# Mutating a minibinder against a DUF3368 protein

A glutamine stood out among the leucines of this binding site, a polar side chain at the end of a largely hydrophobic stretch of helix. It belonged to the target, a DUF3368 domain-containing protein from Gammaproteobacteria.

Target sequence: MKHLIVSDSSPLIAMLNIEKFELLKHIFSSVTIPSMVAQEIEEGLRPDASWFVLKAQGFVVVKPIKDDARLLLLRLQLDPGESEAILLADQLGLPLLIDEKAGRRMAKDMGLQVQGLVGVLYALKQAGYVSVHEMESIVSALDQVKFRMSNSLRSLLLN

Starting binder, 65 residues: MTIKEEIEQLQAFLARLAKFSKGSDDDDDDDDDYFNSRKAGNSIAARVFRKGMRYLASLQEELDQ

Co-folded model of the target and the binder:
């Protein structure tokens, strides 16, 4: 069974940078992002990036937020991508993939179901889509692209 | 979206956040623990609530004109 999720930029950029974005297809039928998150990701990409294939396939879905008075308030405290991702997840009634501390706290305080990238990787391991050996490679690659992870989270993935 | 719709949406949202308004305003102690509530999430929800209440008041004044 596969799920729907809304995502912020940071977890998706990490997976693109380590060339493991396709692993998300084991858990999710699609990943939905607001317009600002799409803009943030695409600013750093070459025109031939695999990201554009993922969008054309319908695995990555760009969905603008509906007109929402809360956006102004969130943007005073959070980055624009995070603000839109939080509101889109709330508007759609979907869980949110987000790693930044302030954004995670705000989303939880609004009652959203929040996931982090490490949680997704753990789910992939527990479902048998990623072996411990393969996870060692993924964790090493995440270190090289400067994705931060605590020693306890690292141990969770590797054991 | 009309001003009335905007006011209604903000009122509903701020009601969801009202419970956080006291936490950050009253957490002025000199606790050095970075993990206590004074520094953590009470701060962001309370900040959003306070700014939201100001903005709501300005919309209500605009509607009354």
């Amino acid at each position: 069974m596969k799920h729907l999720i809304v995502s912020d930029s940071s977890p998706l950029i990490a997976m693109l940078n380590i060339e493991k974005f396709e692993l998300l297809k084991h858990i999710f039928s699609s990943v939905t992002i607001p317009s600002m998150v799409a803009q943030e990701i695409e600013e750093g990409l070459r025109p031939d990036a695999s990201w554009f294939v993922l969008k054309a396939q319908g695995f990555v879905v760009v969905k603008p937020i509906k007109d929402d008075a809360r956006l102004l308030l969130l943007r005073l405290q959070l980055d624009p991508g995070e603000s839109e991702a939080i509101l889109l997840a709330d508007q759609l009634g979907l869980p949110l993939l987000i790693d930044e501390k302030a954004g995670r706290r705000m989303a939880k305080d609004m009652g959203l179901q929040v996931q982090g990238l490490v949680g997704v990787l753990y789910a992939l391991k527990q479902a048998g889509y990623v072996s411990v050996h393969e996870m060692e490679s993924i964790v090493s690659a995440l270190d090289q692209v400067k994705f931060r992870m605590s020693n306890s989270l690292r141990s969770l993935l590797l054991n | 979206m009309t001003i009335k719709e905007e006011i209604e949406q903000l009122q509903a949202f701020l009601a969801r956040l009202a419970k956080f308004s006291k936490g950050s305003d009253d957490d002025d102690d000199d606790d050095d623990d970075y993990f206590n509530s004074r520094k953590a999430g009470n701060s962001i929800a309370a900040r959003v609530f306070r700014k939201g209440m100001r903005y709501l008041a300005s919309l209500q004044e605009e509607l009354d004109q």

That glutamine was Gln77. The target's site also took in Ala69, Arg70, Leu72, Leu73 and Leu76 on the same helix, and Met106, Asp109 and Met110 on another. The binder met this surface with two helices, joined by an aspartate-rich loop.

Each design carried one new mutation, made on the running best. Every structure here, and every gain, loss or tie in binding, was estimated by computation rather than measured.

## 1. K51A

With K51A in place, predicted binding stayed about level. Lys51, on the binder's second helix, had rested against target Leu76, whereas alanine only grazed target Leu73 and Leu76. Lysine's carbon chain can serve as a hydrophobic surface, but here it apparently contributed little. The starting design remained the running best.

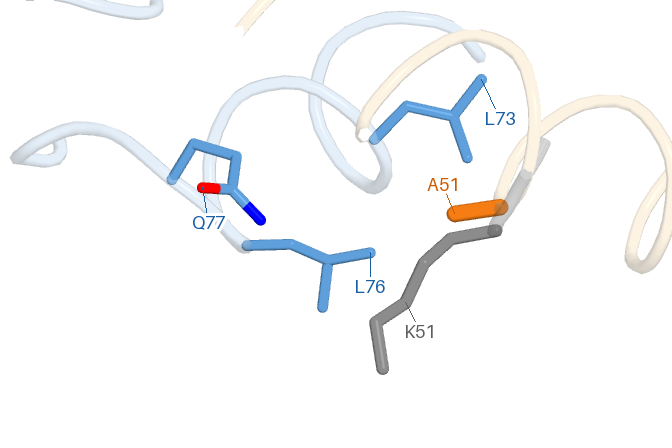
K51A, with the old side chain in gray, the new one in orange, and target Leu73, Leu76 and Gln77 in blue. These views use one predicted model apiece and draw its polar contacts as dashes; a bond that most other predictions lack is treated as absent in the text.

## 2. Y55F

Y55F was evaluated, and this binder was predicted to bind more weakly than the running best. Tyr55, on the binder's second helix, had lain against target Leu72 and Leu73; with phenylalanine, the binder could not be placed reliably. Removing a hydroxyl looks harmless beside leucines, so the contacts did not explain the loss. Tyrosine stayed.

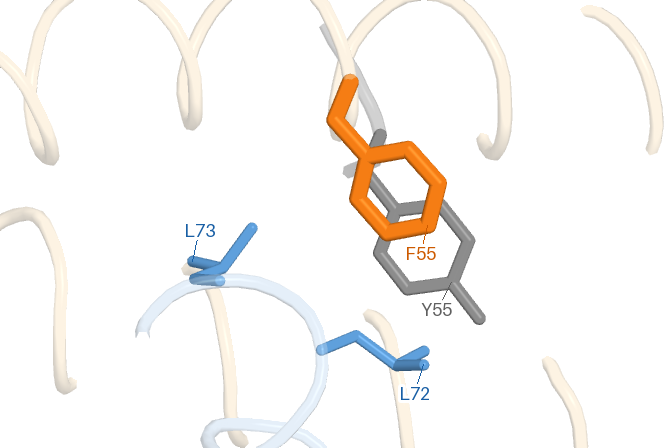
Y55F, shown with target Leu72 and Leu73.

## 3. R47L

In the model, R47L appeared to leave the binder worse at binding the target. Arg47, on the binder's second helix, had both leaned on target Gln77 and hydrogen-bonded to it. With leucine, no dependable bound arrangement emerged. Its shorter side chain cannot form hydrogen bonds, which may have mattered. The mutation was dropped.

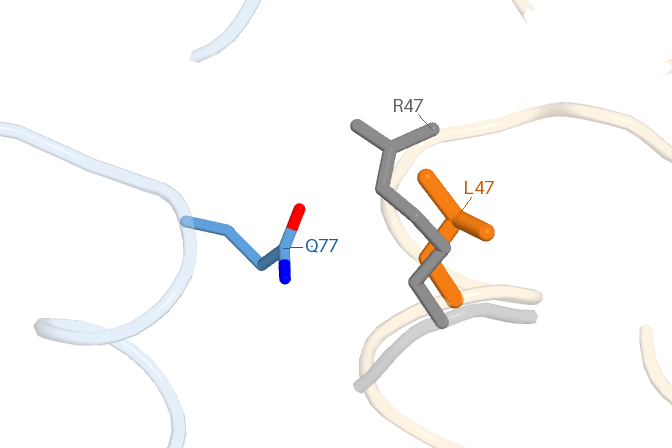
R47L, shown with target Gln77.

## 4. R47S

All told, the R47S variant was predicted to bind more weakly. Serine kept a hydrogen bond to target Gln77 but lost arginine's broader contact with it, and binder Ile44 came away from target Leu78. A hydrogen bond alone seemed insufficient here, and arginine was retained.

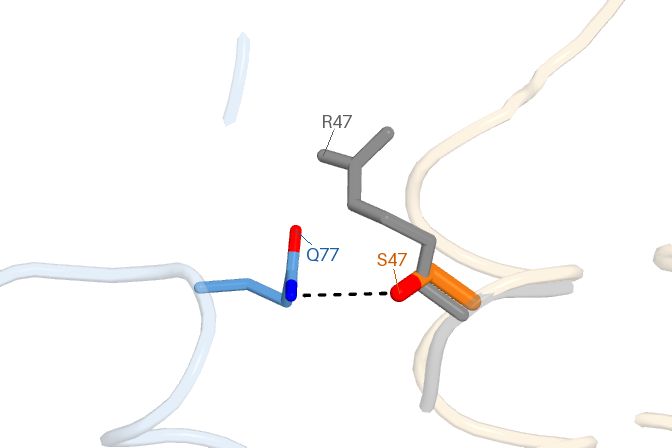
R47S, with target Gln77 drawn.

## 5. F13Y

With F13Y in place, computed binding fell. Phe13, on the binder's first helix, had nestled among target Arg70, Leu73 and Met110. Tyrosine found no lasting contact, and the binder sat differently on the target. Burying a hydroxyl without a partner is costly, which may have disfavored the original fit. The mutation was discarded.

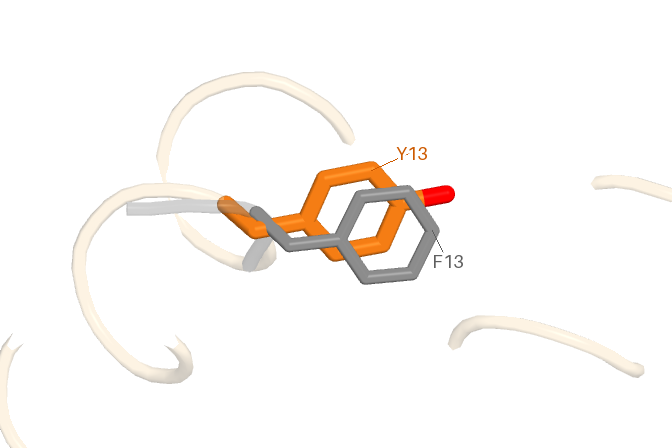
F13Y, with the old binder laid onto the new pose and no target residue near enough to draw.

## 6. Q9H

On evaluation, Q9H gave weaker predicted binding than the running best. Gln9, on the binder's first helix, had hydrogen-bonded to the backbone of target Ala69, while histidine made no consistent contact. Binder Met1 also lost target Asp67 and Asp68, and binder Phe13 lost target Leu73. The flexible amide may have helped seat this end of the helix, and it was kept.

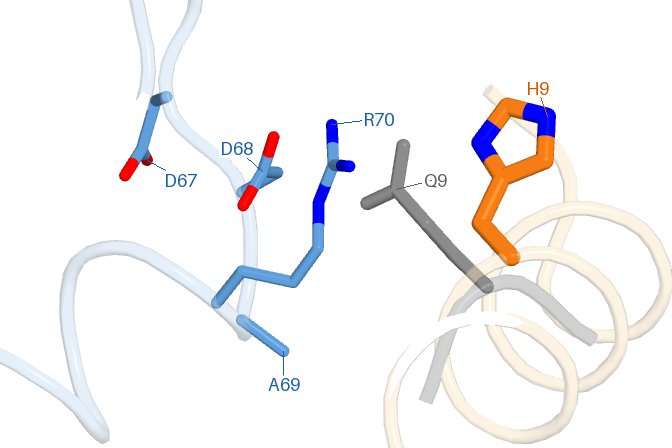
Q9H, shown with target Asp67, Asp68, Ala69 and Arg70.

## 7. G41D

In the model, G41D appeared to leave binding no better or worse. Neither glycine nor aspartate at this binder loop position engaged the target steadily. Binder Val48 picked up a contact with target Leu74, but without evident benefit, and the mutation was not carried forward.

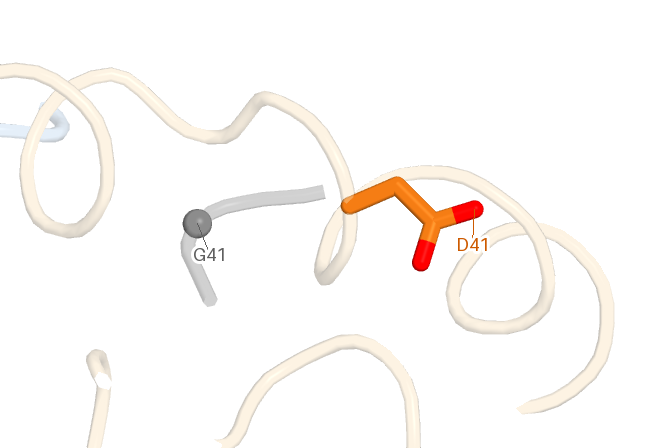
G41D, with the old binder overlaid on the new pose and no target residue within drawing range.

## 8. R47Y

Overall, the R47Y variant bound more weakly in the prediction. Tyrosine lay against target Leu76 and Gln77 but lacked arginine's hydrogen bond. Along the binder's second helix, Ile44, Val48 and Tyr55 lost touch with target Leu78, Gln77 and Leu73, respectively. The rigid ring may have disturbed its neighbors' fit. Arginine again stayed.

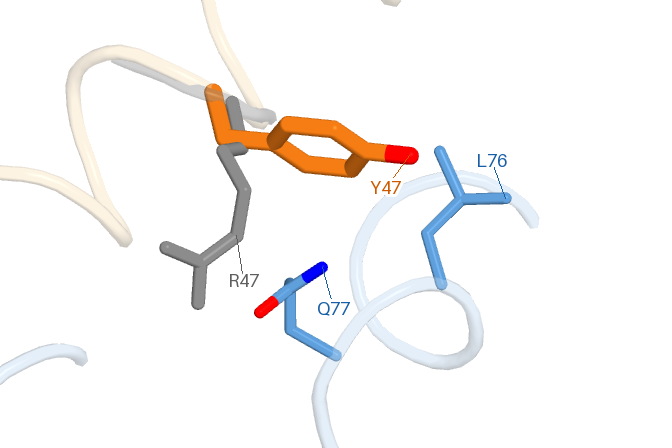
R47Y, shown with target Leu76 and Gln77.

## 9. I44L

With I44L in place, predicted binding dropped. Ile44, on the binder's second helix, had spanned the site, touching target Gln77, Leu78, Ala102, Arg105 and Met106. The leucine design yielded no trustworthy complex and was set aside. These side chains have the same size but branch at different carbons, so shape probably mattered here beyond hydrophobicity.

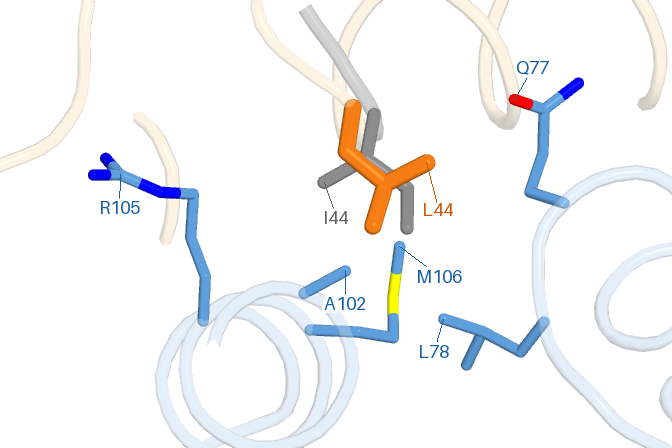
I44L, shown with target Gln77, Leu78, Ala102, Arg105 and Met106.

## 10. E6Q

E6Q was evaluated, and this binder was predicted to bind more strongly than the running best. On the binder's first helix, glutamine touched target Ala69 as glutamate had, while binder Leu10 gained a contact with target Arg70. Removing a negative charge may have suited a spot close to target Asp67 and Asp68, although no direct repulsion had been seen. This design became the running best.

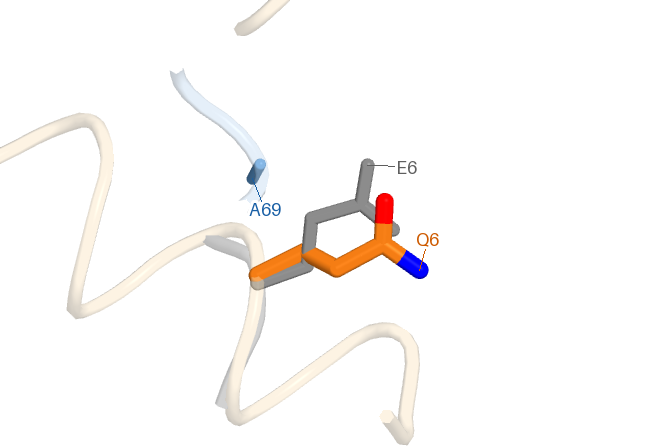
E6Q, shown with target Ala69.

## 11. R47Q

In the model, R47Q appeared to make a poorer binder. Glutamine stayed against target Gln77 but did not reproduce arginine's hydrogen bond. Binder Phe20 gained contacts with target Met110 and Gly111, which apparently did not compensate. This complemented the serine result, since each replacement preserved a different part of arginine's interaction. The running best was unchanged.

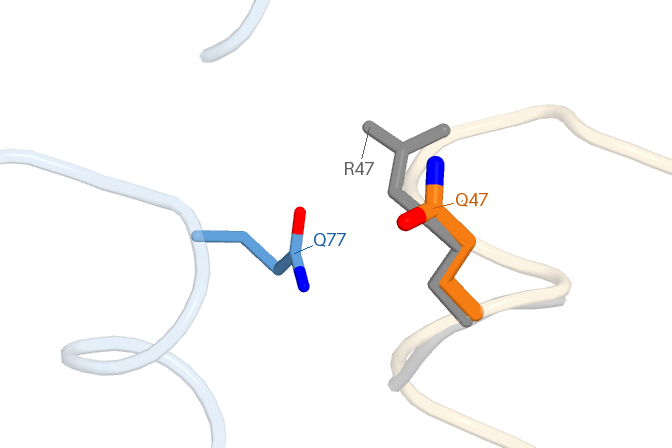
R47Q, with target Gln77 drawn.

## 12. R47F

All told, the R47F variant was computed to bind more weakly. Like tyrosine, phenylalanine met target Leu76 and Gln77 without a hydrogen bond. Binder Ile44 lost target Leu78 and Arg105, and binder Val48 lost target Gln77. Arginine was retained; its advantage over these replacements plausibly came from lying along Gln77 while also hydrogen-bonding to it.

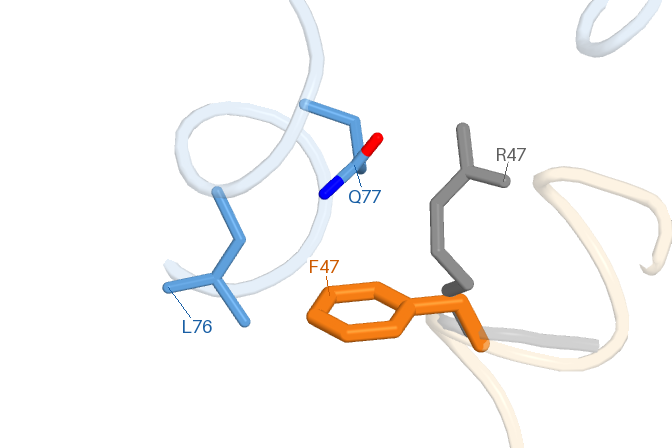
R47F, shown with target Leu76 and Gln77.

## 13. D30S

With D30S in place, modelled binding held roughly steady. Asp30, in the binder's acidic loop, had only brushed target Lys101, and serine had no persistent partner. There seemed to be little to lose, and the mutation was not adopted.

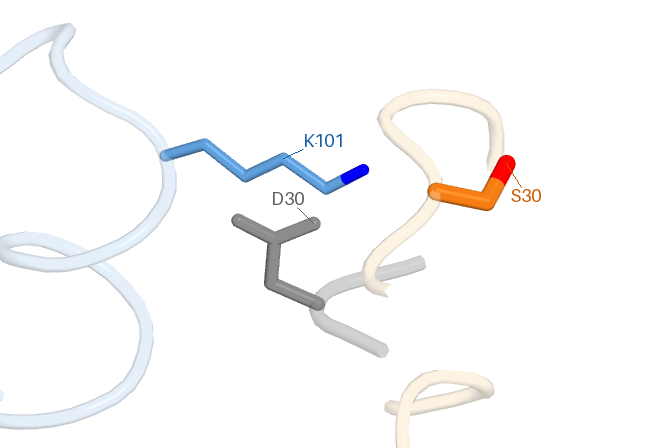
D30S and target Lys101, with the old binder laid onto the new pose.

## 14. L17I

On evaluation, L17I gave stronger predicted binding than the running best. Leu17, on the binder's first helix, had contacted target Met106; isoleucine reached both Met106 and Met110. Moving the branch closer to the backbone apparently made a better fit to these flexible, hydrophobic side chains without adding bulk. L17I joined E6Q in the running best.

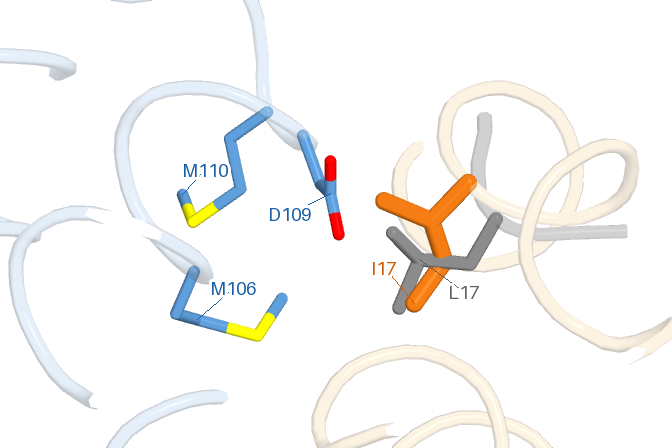
L17I, shown with target Met106, Asp109 and Met110.

## 15. F13Y

In the model, F13Y on the updated running best appeared to leave the binder far worse at binding. Binder Phe13 by now touched target Met106 as well as Arg70, Leu73 and Met110. With tyrosine, the binder's placement became uncertain. A loss in both backgrounds supported the inference that this largely nonpolar niche tolerated a hydroxyl poorly. Phenylalanine stayed.

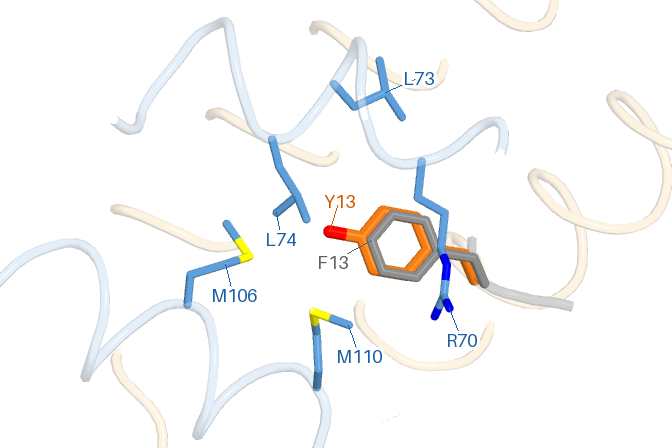
F13Y, shown with target Arg70, Leu73, Leu74, Met106 and Met110.

## 16. S24N

Overall, the S24N variant was predicted to bind much as the running best did. Neither serine nor asparagine at this binder loop position held on to the target, so the swap probably left the interface undisturbed. It was not kept.

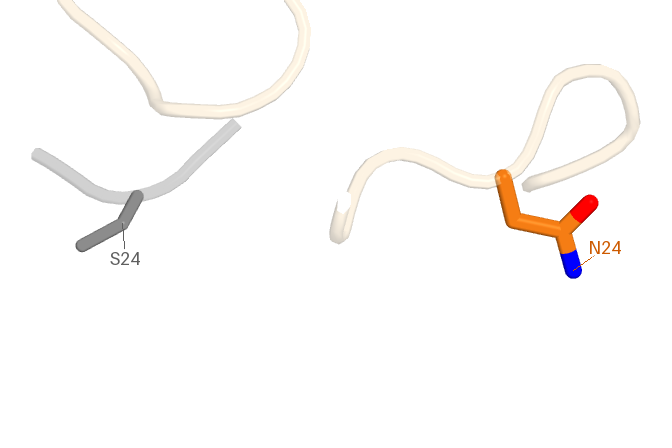
S24N, with the old binder superimposed on the new pose and no target residue close enough to show.

## 17. D30S

With D30S in place, this time alongside L17I, predicted binding again stayed about level. Binder Asp30 had now formed a salt bridge with target Lys101, and serine offered no stable contact in return. Salt bridges from flexible loops often add little, because water competes for the charges and fixing the loop costs entropy. That may have applied here, and the running best stood.

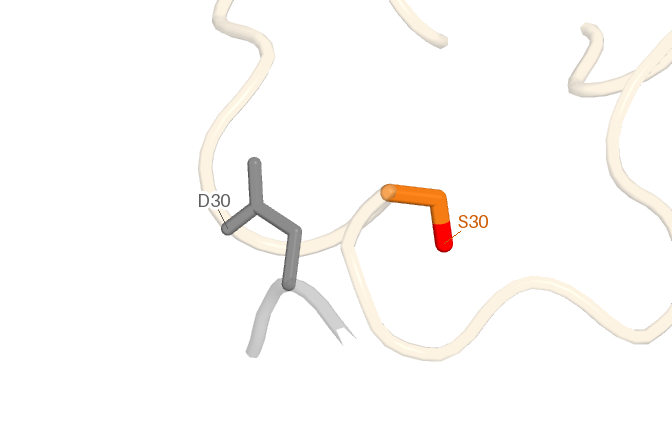
D30S, with the old binder overlaid on the new pose and no target residue near enough to draw.

## 18. F20N

F20N was evaluated, and this binder was expected to bind about as strongly as the running best. Phe20, on the binder's first helix, had rested on target Asp109. Asparagine kept that contact and added a hydrogen bond to the same residue's backbone, perhaps offsetting the loss of the ring. The mutation was not carried forward.

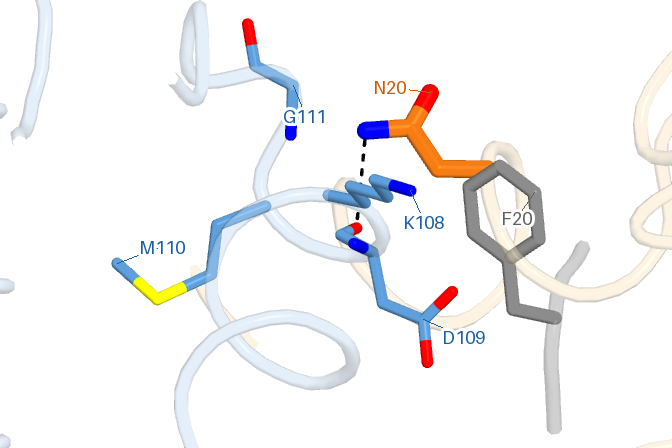
F20N and target Lys108, Asp109, Met110 and Gly111, with the old binder laid onto the new pose.

## 19. A45T

In the model, A45T appeared to leave the binder better at binding the target. Ala45, on the binder's second helix, had touched target Asp109. Threonine kept that contact, hydrogen-bonded to the aspartate and also reached target Met106. Having both a hydroxyl and a methyl group probably suited it to this border between charged and hydrophobic surfaces. The mutation was kept.

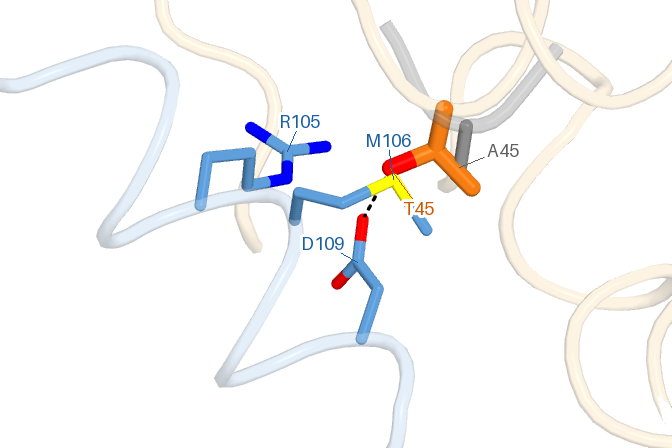
A45T, shown with target Arg105, Met106 and Asp109.

## The best design and what the target wanted

The best design overall combined E6Q, L17I and A45T. Its predicted binding was far better than the start's, and its interface was modelled with confidence.

Final binder: MTIKEQIEQLQAFLARIAKFSKGSDDDDDDDDDYFNSRKAGNSITARVFRKGMRYLASLQEELDQ

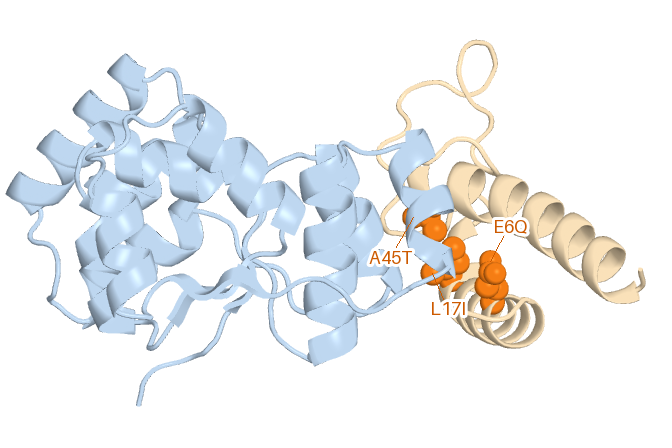
The whole final complex, with the target in pale blue, the binder in pale orange and side chains that differ from the start as orange spheres.

The predictions favored a precisely shaped hydrophobic center on the binder: phenylalanine at 13 against target Arg70, Leu73 and the methionines, isoleucine at 17 across target Met106 and Met110, and isoleucine at 44 bridging the two target helices. Isoleucine outperformed leucine at both 17 and 44.

Around that center, they favored polar side chains suited to their partners: arginine at 47 for target Gln77, threonine at 45 for target Asp109 and Met106, and glutamine at 9 for the backbone of target Ala69. They also preferred neutral glutamine to glutamate at binder position 6, and tyrosine at 55 against target Leu72 and Leu73. Binder positions 20 and 51, and loop positions 24, 30 and 41, tolerated the substitutions tried.

The changes to avoid, by these predictions, were replacing binder Arg47, putting histidine at 9, and the seemingly conservative swaps F13Y, I44L and Y55F.